Minibinder design against a Helicobacter pylori serine/threonine protein kinase

The target is a serine/threonine protein kinase from Helicobacter pylori, possibly just one domain of it. The site combines the target's N-terminal loop and the helix that follows with a neighbouring patch of strands and loops. The binder is a 94-residue minibinder that meets it mainly through β-strands. All structures and effects described here come from computational prediction, not measurement.

Target sequence: MKRPTMPLFIESLEKASLQVLECENCSMTYYDRDYNRECEICPYCDAKKPVRLVATSYYQKSEVFYFVSNFTDPIFLPTTLFKGIEVVKSEWEFAEIANNILIFHHDIQQEKILINNKRLDHYRIEIDLEKELTISYNGFLIKVQKC

Starting binder: GDYYITEVAIFENGKKVAIILFLEDDDGNEYTLQLQAEKPEDDNKLTFTLTYTDEDGDEAENTITIKYEISDDPLDYKSVTIKFGDEEVYRDDN

Here is the predicted structure of the unmutated complex.
Amino acid sequence: MKRPTMPLFIESLEKASLQVLECENCSMTYYDRDYNRECEICPYCDAKKPVRLVATSYYQKSEVFYFVSNFTDPIFLPTTLFKGIEVVKSEWEFAEIANNILIFHHDIQQEKILINNKRLDHYRIEIDLEKELTISYNGFLIKVQKC
Amino acid sequence: GDYYITEVAIFENGKKVAIILFLEDDDGNEYTLQLQAEKPEDDNKLTFTLTYTDEDGDEAENTITIKYEISDDPLDYKSVTIKFGDEEVYRDDN
Repeated sequence: MKRPTMPLFIESLEKASLQVLECENCSMTYYDRDYNRECEICPYCDAKKPVRLVATSYYQKSEVFYFVSNFTDPIFLPTTLFKGIEVVKSEWEFAEIANNILIFHHDIQQEKILINNKRLDHYRIEIDLEKELTISYNGFLIKVQKC
Repeated sequence: GDYYITEVAIFENGKKVAIILFLEDDDGNEYTLQLQAEKPEDDNKLTFTLTYTDEDGDEAENTITIKYEISDDPLDYKSVTIKFGDEEVYRDDN
């Protein structure tokens, strides 16, 4: 048995877990990659892709991570979007979205976080995902939207 | 270099399950990976298909299979078994 190298193992597992959609028509799961992100049909049955949340993080204007989830409450935003930077202690997610409410973990460093370019002043924020949501922290820009 | 899974944490919330893998390489560097999936309905079995370039530079595909049993404590589990392909790479029977 030949294993991936540690960097490739990390990358492959992150993609297999955090960049996968489930088709609402045929229940097949598939990896939502760059060119498939622009395609609006399931690769197995040609049904329209489900309504989904997409979060893309940028560092120094370069995309560093892509997260996608079927749009079913709750949606947990992974700390991987801040790759290499601790934003919360020992948690796998830094925030949750449910019922158009964004809830940050209480141990987040809120004084450095901007939401839509405004300083975060509450851990619980009403949001409108018909518009793009931006989250900024420590050189990272995360763009979140409903597709 | 070689690497190993040293610890696993499992959380369920509503319709989702999160599996946190803690890994260590031969140099003692530590890594944390998170996996998220829909909670399985019956057999508590999750399968992830990995595609990657192996250590010889060849394109490869394999699976990670996680079987688990959750205890009454949401921060604990009764058992977990992880396989890479057909090879068991982690087992903990609390």

Each step makes a swap in the binder and is compared with the current lead, which at first is the starting design.

Tyr3→Leu, in the first strand, is predicted to destabilize the complex severely. The tyrosine lies against target Thr5, Met6 and Phe9 and hydrogen-bonds to Arg3 and the backbone of Pro4. With leucine, the binder cannot be placed reliably, perhaps because a shorter, branched side chain covers less of this surface than a ring.

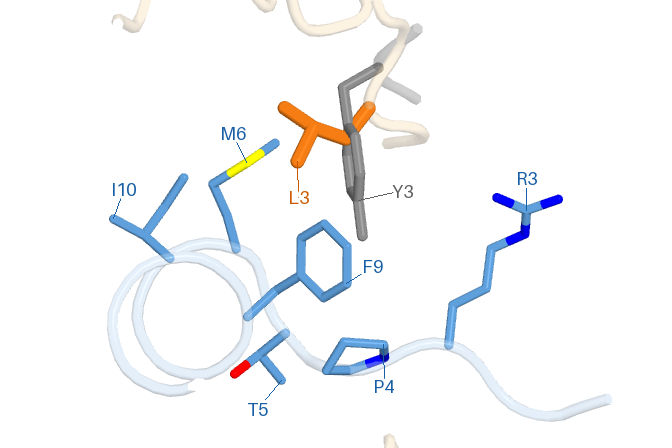
Tyr3→Leu near target Pro4, Met6 and Phe9, with the old side chain in gray, the new one in orange and target residues in blue. In every panel, a dashed line is a polar contact in that particular model; the discussion ignores those that don't recur across predictions.

Leu33→Arg, in the third strand, underperforms badly in silico. Leucine rests on Ile10 and Leu13 of the target helix, whereas the variant has no dependable binding mode. A charge is probably costly to bury against these hydrocarbon side chains.

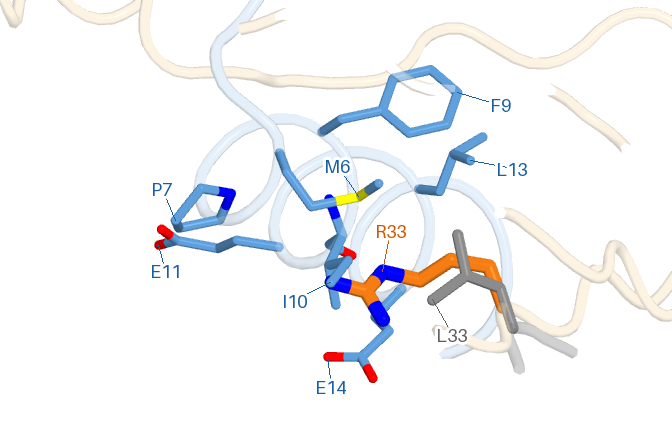
Leu33→Arg, laid onto the earlier design's pose, near target Ile10 and Leu13.

With Leu23→Phe, predicted binding is reduced. This second-strand leucine fits against target Met6 and Phe9. Phenylalanine is also hydrophobic, yet the docking becomes uncertain, suggesting that the ring is too bulky or rigid for the space.

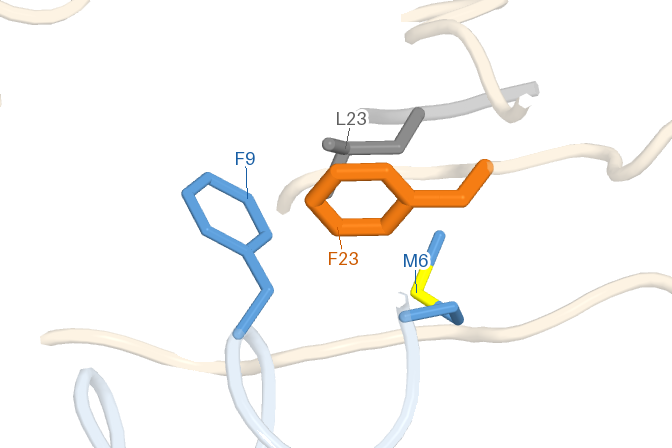
Leu23→Phe beside target Met6 and Phe9.

Tyr31→Arg is expected to hurt a great deal. From the third strand, the tyrosine covers target Met6 and Ile10. The arginine variant yields no trustworthy complex, plausibly because a flexible, charged chain is a poor cover for a nonpolar patch.

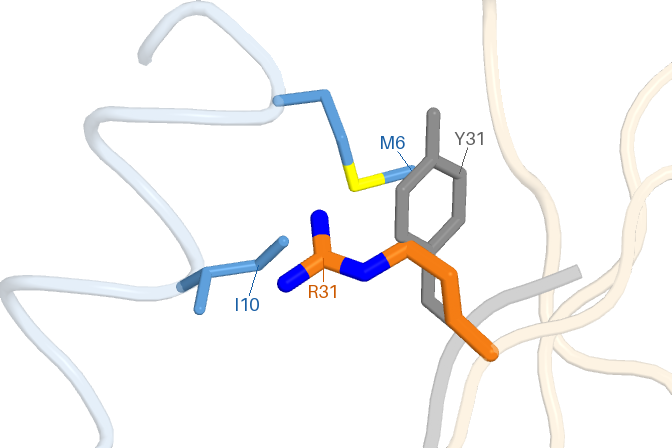
Tyr31→Arg, superimposed on the earlier design's pose, with target Met6 and Ile10.

The modelled interface deteriorates sharply with Leu23→Ala, and the binder's position is unresolved. Alanine likely leaves a gap where leucine meets target Met6 and Phe9. Since a larger residue also fares worse, this position seems to need a close match in size.

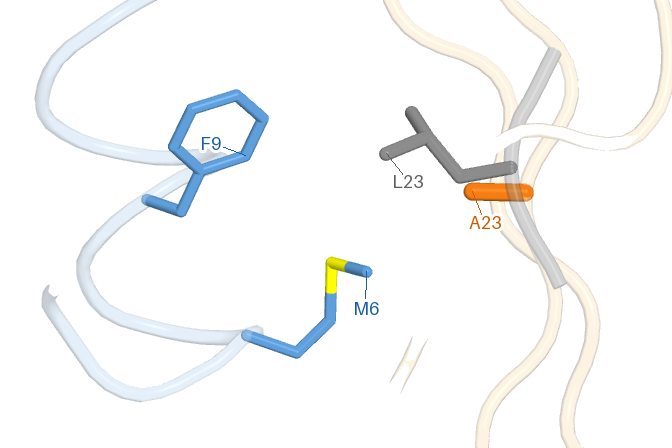
Leu23→Ala beside target Met6 and Phe9.

Leu35→Met greatly reduces predicted binding. The third-strand leucine touches Leu13 and Ser17 on the target helix. Methionine gives no firm arrangement to inspect, and these contacts do not readily explain so large a loss from so mild a swap.

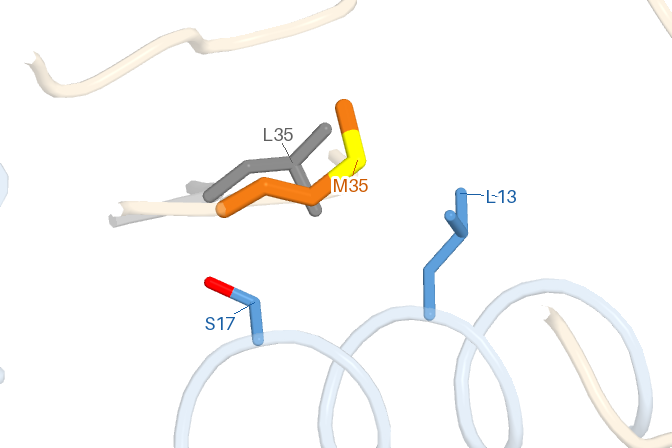
Leu35→Met, laid onto the earlier design's pose, near target Leu13 and Ser17.

Tyr3→Glu underperforms in silico, with no convincing placement on the target. It removes the ring that lies on target Met6 and Phe9 and introduces a carboxylate, which presumably suits those neighbours poorly.

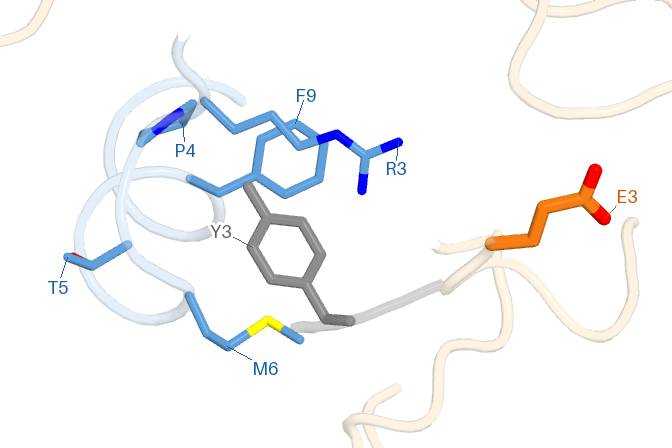
Tyr3→Glu, overlaid on the earlier design's pose, with target Arg3 through Met6 and Phe9.

Tyr52→Gln, in the fourth strand, is predicted to be strongly destabilizing. Tyrosine sits against target Pro4 and hydrogen-bonds to the backbone of Lys2. Glutamine can also form hydrogen bonds, but the variant's docking is unreliable, so the flat ring against the proline may matter more.

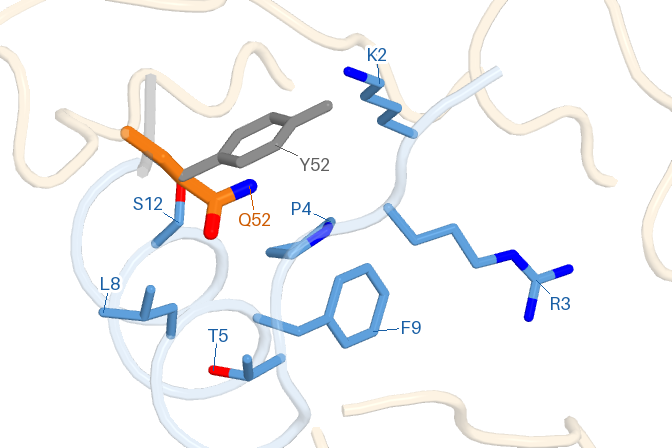
Tyr52→Gln, set onto the earlier design's pose, near target Lys2, Pro4 and Leu8.

Phe48→Leu is expected to hurt. This fourth-strand ring lies over target Ala16 and Ser17, and without it the binding mode is in doubt. Such small residues leave a shallow surface that leucine may cover less well.

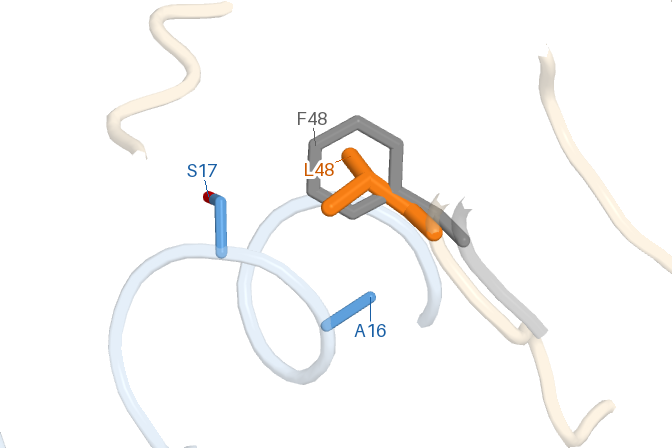
Phe48→Leu beside target Ala16 and Ser17.

With Asp25→Gly, the modelled interface deteriorates markedly and no clear docking emerges. The aspartate only grazes target Met6, so lost contact hardly accounts for this. Glycine may instead loosen the binder's second strand, which also carries Leu23.

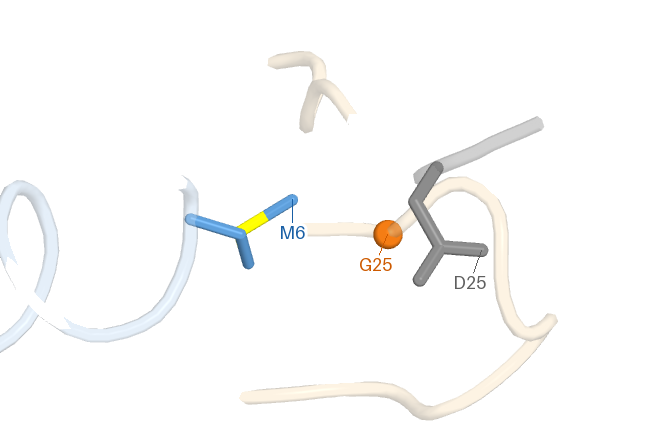
Asp25→Gly near target Met6.

Gln36→Ile, in the third strand, falls far short in silico. Glutamine touches target Leu18 and Trp92, and its backbone hydrogen-bonds to Ser17. Isoleucine could in principle keep that bond, but the variant is not positioned with any certainty. The site may need glutamine's reach or polar tip. None of the swaps so far is carried forward.

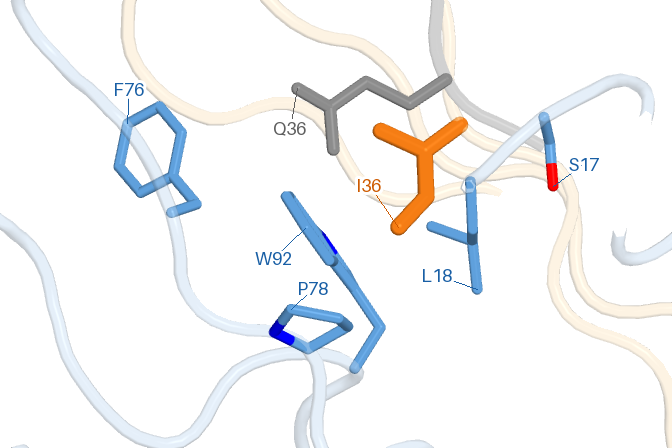
Gln36→Ile among target Ser17, Leu18, Phe76 and Trp92.

Tyr52→Trp is predicted to stabilize the complex substantially, and the variant becomes the current lead. Tryptophan gives up the hydrogen bond to the target's Lys2 backbone, keeps the contact with Pro4 and reaches Leu8. Taken with the glutamine result, this suggests that broad aromatic coverage is what counts here.

Contacts shift elsewhere too, so the gain may not be wholly local. Binder Asn13 now touches target Pro74, while binder Lys15 meets Thr72 and forms a backbone-to-backbone hydrogen bond with Asp73. Binder Gln36 leaves target Trp92, and binder Asp54 and Asp56 lose, respectively, their contact and salt bridge with target Lys2.

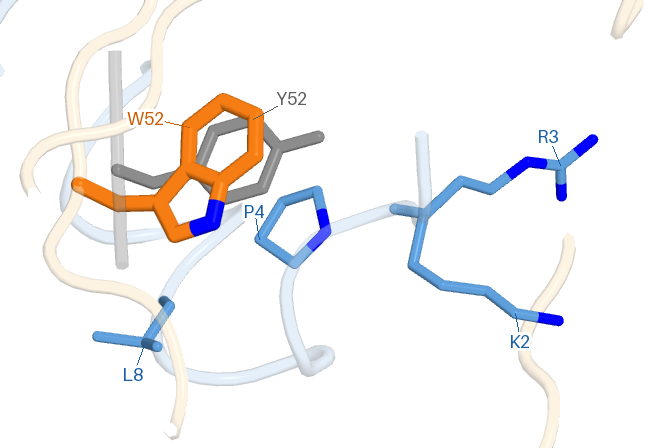
Tyr52→Trp with target Lys2, Arg3, Pro4 and Leu8.

With Asn13→Arg, in the first strand, predicted binding is improved. Asparagine touches target Pro74 and Phe76. Arginine drops the former, keeps the latter and forms a salt bridge with target Glu96. Unlike the arginines tried against the helix, this one finds an acidic partner, which likely explains the gain. The current lead now carries Tyr52→Trp/Asn13→Arg.

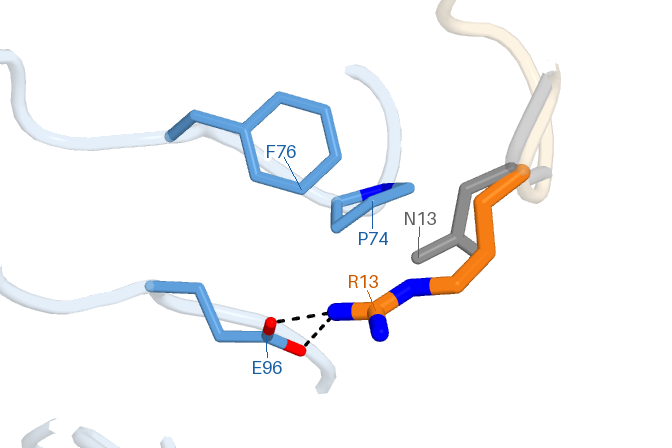
Asn13→Arg with target Pro74, Phe76 and Glu96.

Tyr3→Phe leaves predicted binding essentially unchanged and is not kept. Phenylalanine loses the hydrogen bond to the target's Pro4 backbone and the contact with Thr5, but lies against Pro4, Met6 and Phe9. The ring therefore appears more important than the hydroxyl, although leucine and glutamate were tried on the starting design.

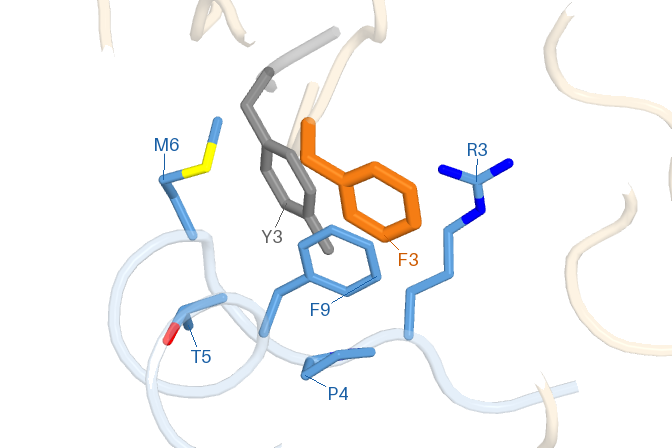
Tyr3→Phe beside target Pro4, Thr5, Met6 and Phe9.

Ile20→Phe, in the second strand, performs about the same in silico, so the current lead stays. Both side chains rest on target Trp92, and the ring reaches no new partner. A salt bridge appears between binder Glu55 and target Lys2, without an evident net benefit.

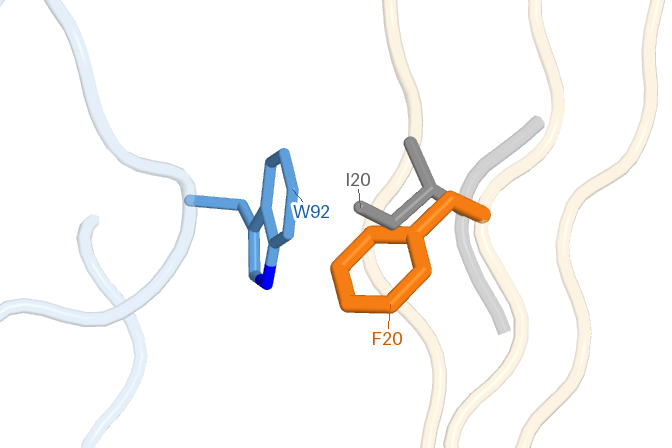
Ile20→Phe against target Trp92.

The best design overall carries Tyr52→Trp/Asn13→Arg. It far outperforms the starting design in silico, and its interface is predicted with confidence.

Final binder: GDYYITEVAIFERGKKVAIILFLEDDDGNEYTLQLQAEKPEDDNKLTFTLTWTDEDGDEAENTITIKYEISDDPLDYKSVTIKFGDEEVYRDDN

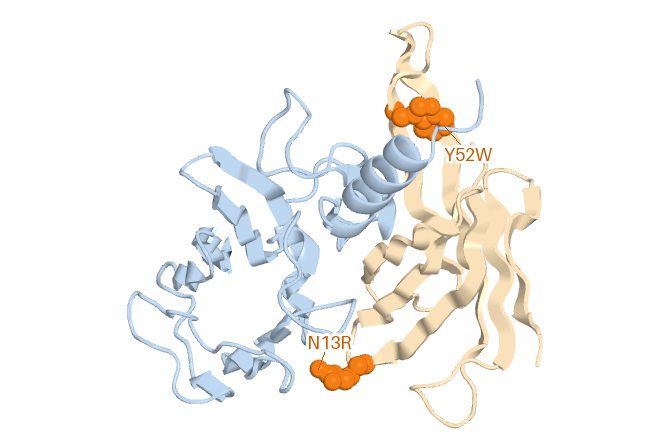
The final complex, with the target in pale blue, the binder in pale orange and side chains that differ from the start as orange spheres.

The predictions favor a closely fitted hydrophobic face against the target's N-terminal loop and helix. On the binder, that means tryptophan at 52 over target Pro4 and Leu8, tyrosine or phenylalanine at 3 over Met6 and Phe9, tyrosine at 31 over Met6 and Ile10, and phenylalanine at 48 over Ala16 and Ser17. Binder leucines at 23, 33 and 35 fill in along the helix, and each outperforms the replacements tried.

On the neighbouring patch, the predictions favor arginine at binder position 13, paired with target Glu96, and glutamine at 36, which in the final model also hydrogen-bonds to the target's Phe76 backbone. Either isoleucine or phenylalanine serves at binder position 20, against target Trp92. The predictions argue against placing charges on the helix's nonpolar face, trading the interface rings for non-aromatic side chains, resizing binder Leu23 or putting glycine in the strand at position 25.